# Designing an antibody Fv against an Fe/B12 periplasmic-binding protein

The target is an Fe/B12 periplasmic-binding domain-containing protein from Bacillaceae.

Target sequence: MWQQLQSLLKRNETASVFIFDRGRRLYVMGYTGLPTSLYHSSGFQPGELVKKIIDAEQGYKEITLDLIPDYAGDRIFLLLPENPLSKLATMELMESPLWHSLPAVKNGHAYLVDAVKWNSSDAFTREKLMGVLPRLLGQSP

Starting Fv, numbered sequentially along each chain: VH: QVQLVQSGAEVKKPGSSVKVSCKASGGTFSRYIISWVRQAPGQGLEWMGGIILMIDITNYAQKFQGRVTITADESTSTAYMELSSLRSEDTAVYYCARDISILTDAFDIWGQGTMVTVSS VL: DIQMTQSPSTLSASVGDRVTITCRASRDIRNYLAWYQQKPGKAPKLLIYLAKTLQSGVPSRFSGSGSGTEFTLTISSLQPDDFATYYCQQSYDDPTSTFGGGTKVEIK

In silico complex, binder last:
């Protein structure tokens, strides 16, 4: 599956995964959730700061909004949570000048994805993700 | 251009209730986040609660849980705060204020305040 | 609830003085802190939000600093218009919010 997707990727592209949870608290995912499907030797790599989270054996880390540019990779997966307040926070971020200034966003490589559906570490979720990634990664902005 | 205009001063007896209105003009009311803050004479500011109109969620400070009700009427662009079982220590100026946004969470627009006096 | 402690409660200063007001949170609130100015009989006025961002229309002599549990509002050169009471406010403990006890800046 990843071998088929490599035609859509630059070599050594980084990806980052962000989610609002418990209201408007912002998290960057580490070794759990969607990253367990994304970070593969033939897939995406974590950026330097995300790798530190993973190396510290943290599933995720809370950050403030001003740190998003430091954690943002070549591609961004922004998870849409089910909680109404966190969903509003997600929408507000996407409307913000900060978000629009990110290279991944300018390049059309930021993806809004359902947290309930995709932010799991199980094999079933991973298989479903691999089926939809070609379409998602091939999208124009 | 956004303004919040509150109802006039009230004098109440202990045990009664008061309902203060806060009418918004300008902007898109349905996107507002309105909080209520009070200030007793010579005292500091105390957050009471707020309403996030886009998702119709209200939140209350623990101190006021069970006595305060915050509502809004989108057809009149008006938010309300009702405080029940009034006591003399509820004598204060009551402000409504608009939060800038979910992510910023600071009050950039304030109403003029409503004096509520509770006396026997 | 997160407790916000301001110090000093009152300070006397002269026009031209550098004034520093501190606000301490009982828990880490990241940068979710705002500063307000209030004059007698008036509603509070927002000065600074997210610890350091100056609100539009606020003079540049006001600045904010700090993160985590300790925050500072600085007035670099006090003006006659700056004699007022100042409040900090945390908004990290979503959905709740708490104000500090206030700092009254009086003319010496």
């Amino acid at each position: 599956m990843w071998q088929q997707l490599q035609s859509l990727l630059k070599r050594n592209e980084t990806a980052s995964v962000f989610i609002f949870d418990r209201g408007r608290r912002l998290y960057v995912m580490g070794y759990t959730g969607l990253p367990t499907s994304l970070y593969h030797s033939s897939g995406f790599q974590p950026g330097e700061l995300v790798k530190k989270i993973i190396d510290a054996e943290q599933g995720y880390k809370e950050i403030t909004l001003d740190l998003i540019p430091d954690y943002a990779g070549d591609r961004i997966f922004l998870l849409l949570p089910e909680n109404p307040l966190s969903k509003l926070a997600t929408m507000e971020l996407m409307e913000s000048p900060l978000w629009h200034s990110l290279p991944a966003v300018k390049n059309g490589h930021a993806y809004l994805v359902d947290a309930v559906k995709w932010n799991s570490s199980d094999a079933f979720t991973r298989e479903k993700l691999m089926g939809v990634l070609p379409r998602l990664l091939g999208q124009s902005p | 251009q956004v303004q919040l205009v509150q109802s006039g001063a009230e004098v109440k007896k202990p045990g009664s209730s008061v309902k203060v209105s806060c009418k918004a003009s300008g902007g898109t009311f349905s996107r507002y986040i309105i909080s209520w803050v009070r200030q007793a004479p010579g005292q500091g500011l105390e957050w009471m609660g707020g309403i996030i109109l886009m998702i119709d969620i209200t939140n209350y400070a623990q101190k006021f849980q069970g006595r305060v009700t915050i509502t809004a009427d989108e057809s009149t662009s008006t938010a309300y705060m009702e405080l029940s079982s009034l006591r003399s220590e509820d004598t204060a100026v009551y402000y409504c204020a608009r939060d800038i946004s979910i992510l910023t969470d600071a009050f950039d627009i304030w109403g003029q305040g409503t004096m509520v006096t509770v006396s026997s | 609830d997160i407790q916000m402690t301001q110090s000093p409660s009152t300070l006397s200063a002269s026009v031209g003085d550098r004034v520093t007001i501190t606000c301490r949170a009982s828990r880490d609130i990241r940068n979710y802190l705002a500063w307000y100015q209030q004059k007698p009989g008036k509603a509070p006025k927002l000065l600074i939000y997210l610890a350091k961002t100056l609100q539009s229309g606020v003079p540049s002599r006001f600045s904010g600093s700090g993160s985590g549990t300790e925050f500072t509002l600085t007035i670099s050169s006090l003006q006659p218009d700056d004699f007022a009471t100042y409040y900090c406010q945390q908004s990290y403990d979503d959905p709740t919010s708490t104000f500090g006890g206030g700092t009254k800046v009086e003319i010496k």

Every structure here is a prediction, and every effect on binding is computed from those models rather than measured.

## The CDR-H3 loop and its neighbors

Q: What does H:I102V do in CDR-H3? (H: and L: mark the binder's heavy and light chains; unprefixed residues are the target's.)

A: The candidate ties with the starting design, which remains the template, the best design so far. Valine, one carbon shorter, still covers L85, L88 and A89 and keeps the backbone hydrogen bond to E92. The backbone bond to R24 gives way to packing, and L:D94 also settles against R24.

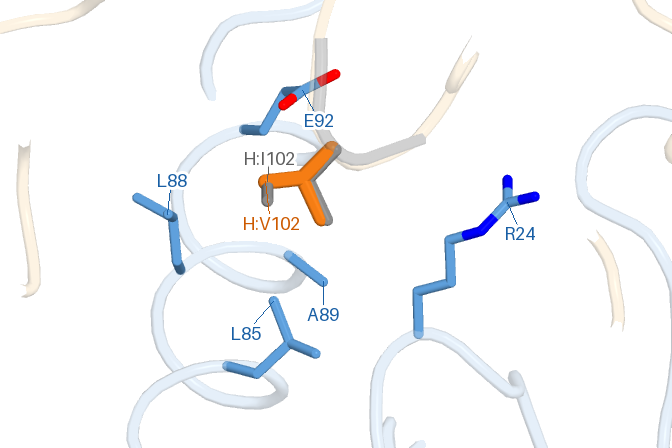
H:I102V beside R24, L85, L88, A89 and E92, with the old side chain gray, the new one orange and target residues blue. Only one of the repeated predictions is pictured each time, with dashes for its possible hydrogen bonds; the text follows the consensus of the predictions, so the two can differ.

Q: How do H:S101R, H:L103Y and L:R30T fare together?

A: They are predicted to diminish binding sharply, and no reliable complex emerges. In the template, H:S101 hydrogen-bonds to E92, H:L103 nestles among F20, L65, A89, E92 and L93, and L:R30 forms a salt bridge with E62. The two bulkier side chains may crowd the interface, but this candidate cannot single out a cause.

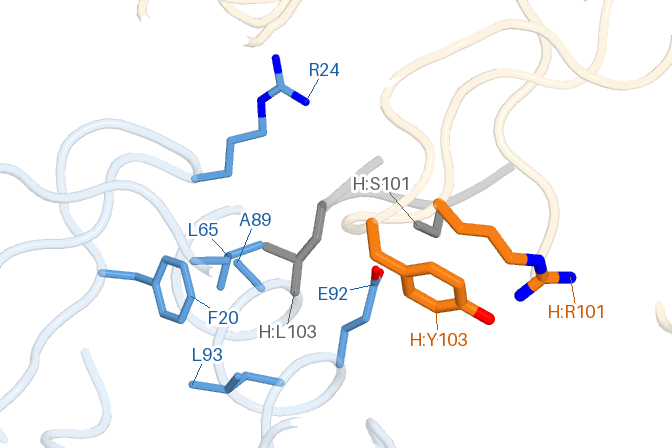
H:L103Y and H:S101R, overlaid on the template's pose, near F20, L65, E92 and L93.

Q: What about H:I57G, H:L103M and L:Y92L?

A: This candidate is far inferior by the score, and its placement on the target is uncertain. H:I57 only grazes P84, so the other edits seem likelier causes. Flexible methionine may fit the hydrophobic pocket less snugly, while leucine cannot make L:Y92's hydrogen bond to E62.

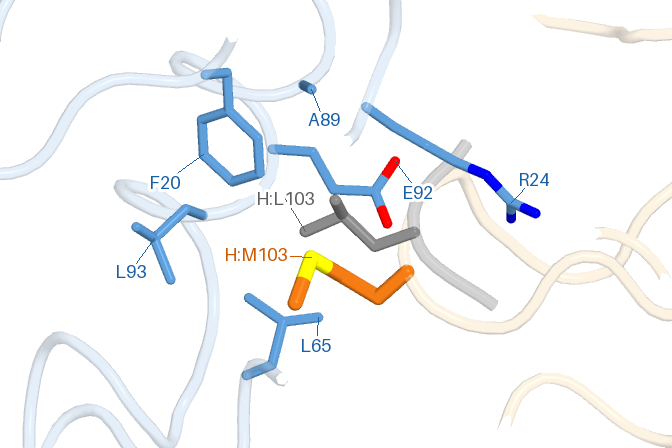
H:L103M, superimposed on the template's pose, among F20, L65, A89 and L93.

## Around R24, E92 and T64

Q: What happens with L:Y32F in CDR-L1?

A: Predicted binding is essentially unchanged, so the template stays. Phenylalanine rests against R24 just as tyrosine does, suggesting that the hydroxyl adds little.

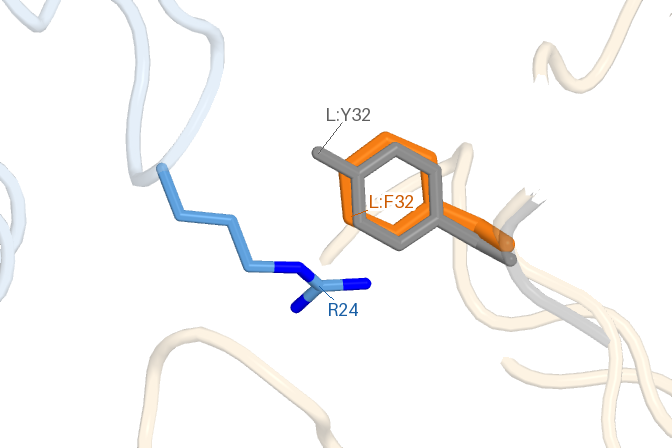
L:Y32F next to R24.

Q: What does H:S101R do alone?

A: It is expected to make a much weaker binder. Serine hydrogen-bonds to E92, and arginine could in principle pair with that acid, yet the model finds no dependable pose. The site probably lacks room for so long a side chain. This edit alone could account for the earlier result with H:L103Y and L:R30T.

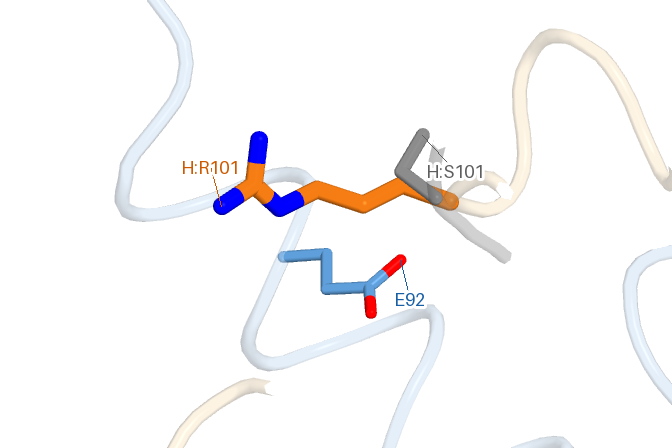
H:S101R beside E92.

Q: How does the combination of H:I57R, L:R30M and L:S97W perform?

A: It is predicted to boost binding, and all three edits enter the template. L:M30 trades arginine's salt bridge with E62 for packing along E62, I63 and T64, a stretch that may suit a flexible nonpolar chain. H:R57 merely brushes N83 and L85, and L:97 has no consistent target contact before or after. Methionine makes the most visible difference, but the credit belongs to the set.

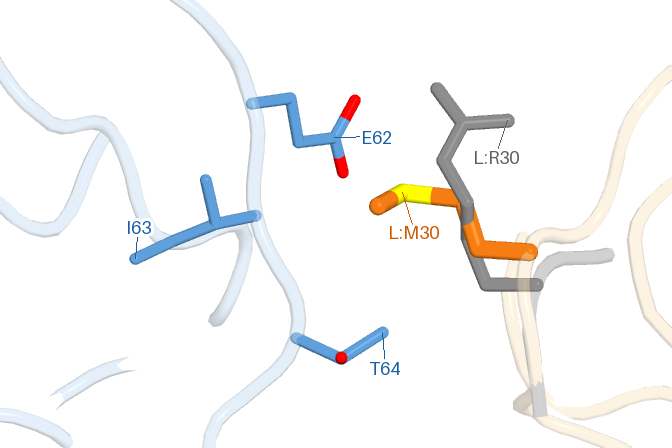
L:R30M along E62, I63 and T64.

Q: And L:N31D, one position along?

A: By the score it is far inferior to the template. Asparagine packs against T64, whereas the aspartate version cannot be placed with confidence. The two are similar in shape, so charge is the likely explanation: the acidic D66 lies nearby.

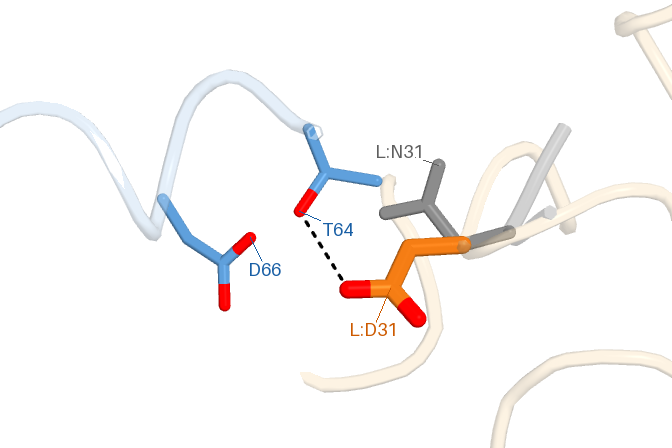
L:N31D near T64 and D66.

Q: What comes of H:D105G in CDR-H3?

A: The candidate is expected to be a stronger binder and becomes the template. Aspartate packs against R24 and forms a salt bridge with it, while glycine hardly reaches it. Those lost contacts do not explain the gain. Perhaps glycine lets the loop settle more comfortably, or avoids the cost of shedding water from a charged group.

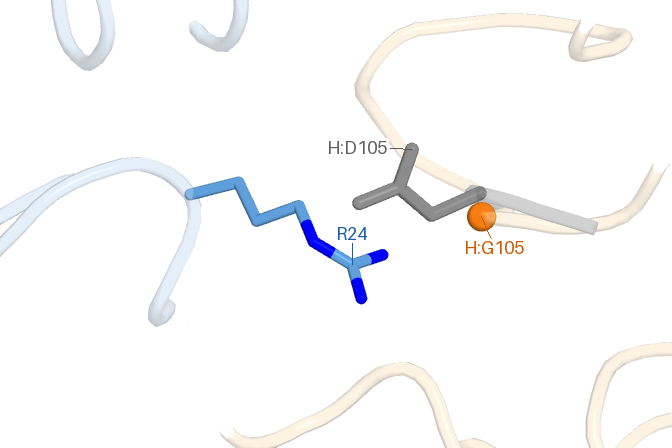
H:D105G beside R24.

## The hydrophobic patch and its rim

Q: Where do H:S101G, H:L103I and H:T104F leave the design?

A: Level with the template by the score, so none is kept. Isoleucine reproduces leucine's pocket contacts and backbone bond to E92. Glycine gives up serine's hydrogen bond, H:104 goes from skimming R24 to skimming L65, and H:I55 slips off L88. Unless gains and losses cancel, serine's bond is dispensable, which fits the idea that size is arginine's problem at H:101.

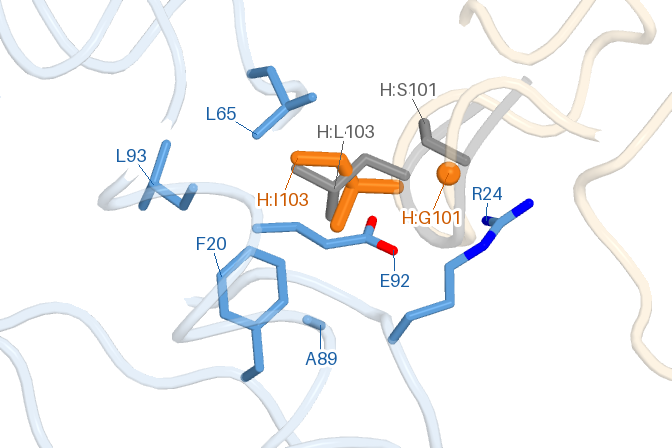
H:L103I and H:S101G with F20, L65, A89, E92 and L93.

Q: What is the effect of H:R31Y, H:M54I and H:I102A?

A: Together they are predicted to diminish binding. H:Y31, in CDR-H1, loses the salt bridge to E95. H:A102 keeps both backbone bonds but packs only against L88, letting go of R24, L85 and A89. H:I54 meets L88 as methionine does, and a new salt bridge from H:D99 to R24 apparently cannot make up for the losses.

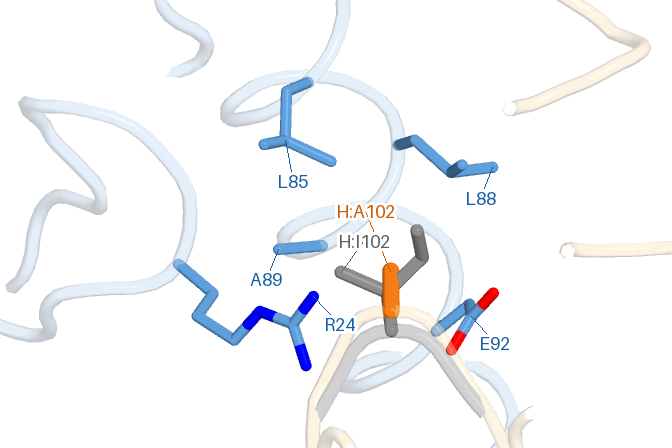
H:I102A facing R24, L85, L88, A89 and E92.

Q: How do H:I52M, H:T104N and L:Y92F compare with the template?

A: The candidate is inferior by the score. H:M52 improves a glancing contact into packing on L85, and H:104 stays at the fringe of R24. In CDR-L3, however, phenylalanine retains only the packing on R25, losing tyrosine's hydrogen bonds to R25 and E62 and its packing on E62. The missing hydroxyl is a plausible cause, though it is not isolated here.

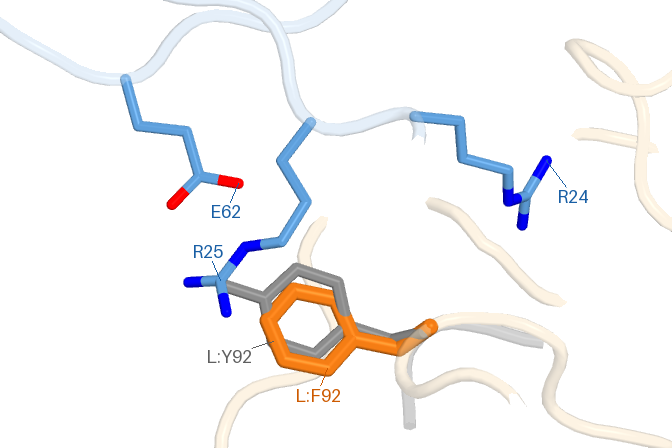
L:Y92F near R24, R25 and E62.

Q: Does H:I102V behave differently on the current template?

A: No, predicted binding again holds steady, and isoleucine stays. Valine keeps both backbone bonds and still covers L85, L88 and A89. Its packing shifts from R24 to E92, while H:I55 loses L88. Unlike alanine, it seems large enough for this patch.

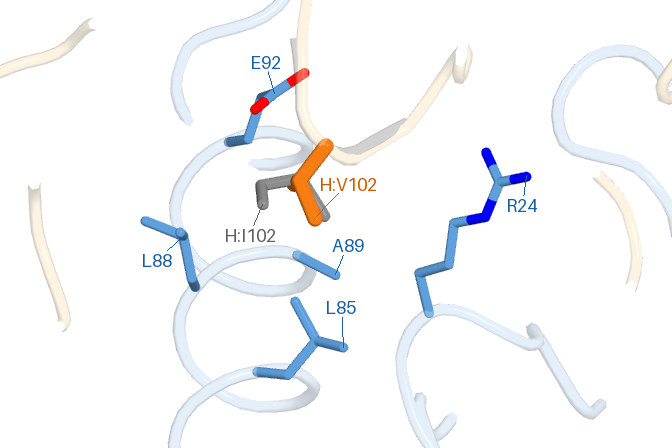
H:I102V against R24, L85, L88, A89 and E92.

## The charged edges at E95, R25 and E62

Q: What follows from H:R31L, H:R57G and H:G105L?

A: A weaker binder is expected. H:L31 forfeits the E95 salt bridge and only brushes L88, H:G57 loses a faint contact with L85, and H:I55 comes away from L85 and L88. R24 gains packing from H:L105 and a salt bridge from H:D99, so added contact with R24 does not guarantee a better prediction.

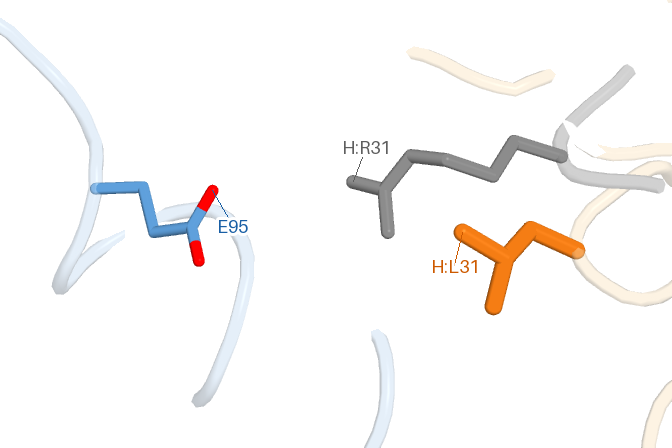
H:R31L near E95.

Q: What do H:R31V, H:I55T and L:Y92F do as a group?

A: They are predicted to diminish binding greatly, leaving no trustworthy pose. Valine cannot pair with E95, threonine offers P84, L85 and L88 a smaller, more polar surface, and phenylalanine lacks the hydroxyl for hydrogen bonding beside R25 and E62. Disturbing three sites at once may be too much, though their shares are unknown.

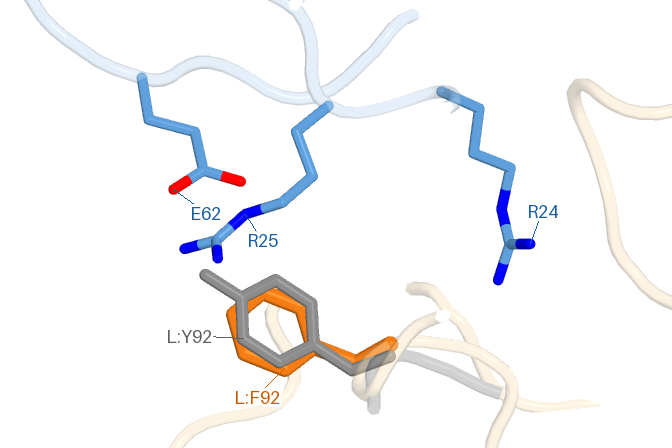
L:Y92F alongside R24, R25 and E62.

Q: How does L:Y92E fare by itself?

A: It is expected to be a far weaker binder. Glutamate gains a salt bridge with R25 but loses the ring's packing and brings a negative charge close to E62. Elsewhere H:I102 gains contact with E92, while H:S101 loses its bond there and H:I55 leaves L88. Neutral tyrosine can engage both R25 and E62, whereas an acid probably attracts one and repels the other.

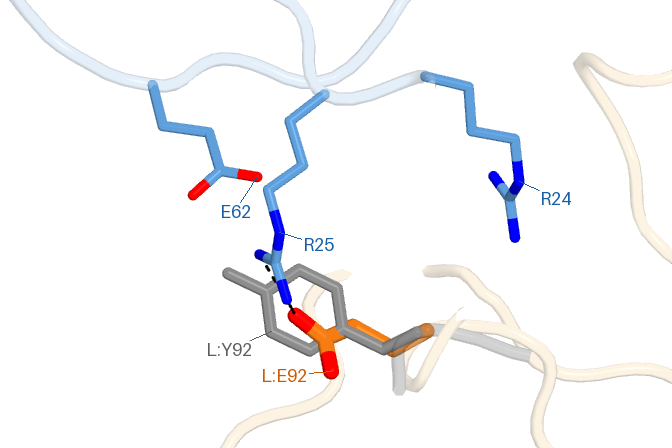
L:Y92E with R24, R25 and E62.

## What this target wants from a binder

The best design carries H:I57R, H:D105G, L:R30M and L:S97W. It is far superior to the start by the score, and its interface is modelled with confidence.

Final Fv: VH: QVQLVQSGAEVKKPGSSVKVSCKASGGTFSRYIISWVRQAPGQGLEWMGGIILMIDRTNYAQKFQGRVTITADESTSTAYMELSSLRSEDTAVYYCARDISILTGAFDIWGQGTMVTVSS VL: DIQMTQSPSTLSASVGDRVTITCRASRDIMNYLAWYQQKPGKAPKLLIYLAKTLQSGVPSRFSGSGSGTEFTLTISSLQPDDFATYYCQQSYDDPTWTFGGGTKVEIK

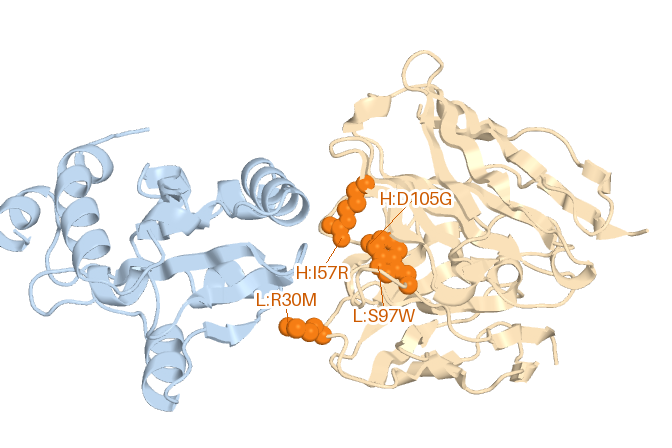
The final complex, with the target pale blue, the binder pale orange and side chains that differ from the start as orange spheres.

The predictions favor a core of branched hydrophobic side chains. Leucine at H:103, or possibly isoleucine, fills the pocket of F20, L65, A89 and L93, and isoleucine or valine at H:102 covers L85, L88 and A89. Both positions also bond to E92 through the backbone. H:M54 and H:I55 extend the nonpolar cover over P84, L85 and L88.

Around that core, the models favor a small residue at H:101, glycine at H:105, neutral asparagine at L:31 and tyrosine at L:92, with L:S91 hydrogen-bonding to R24. Arginine at H:31, paired with E95, and methionine at L:30 also look suitable, although both are judged only in combinations.

The clearest things to avoid are arginine at H:101 and acids at L:31 or L:92, near the target's own acidic residues. A possible salt bridge is not reason enough to choose a side chain: here, fit and neighboring charges appear to matter more to predicted binding.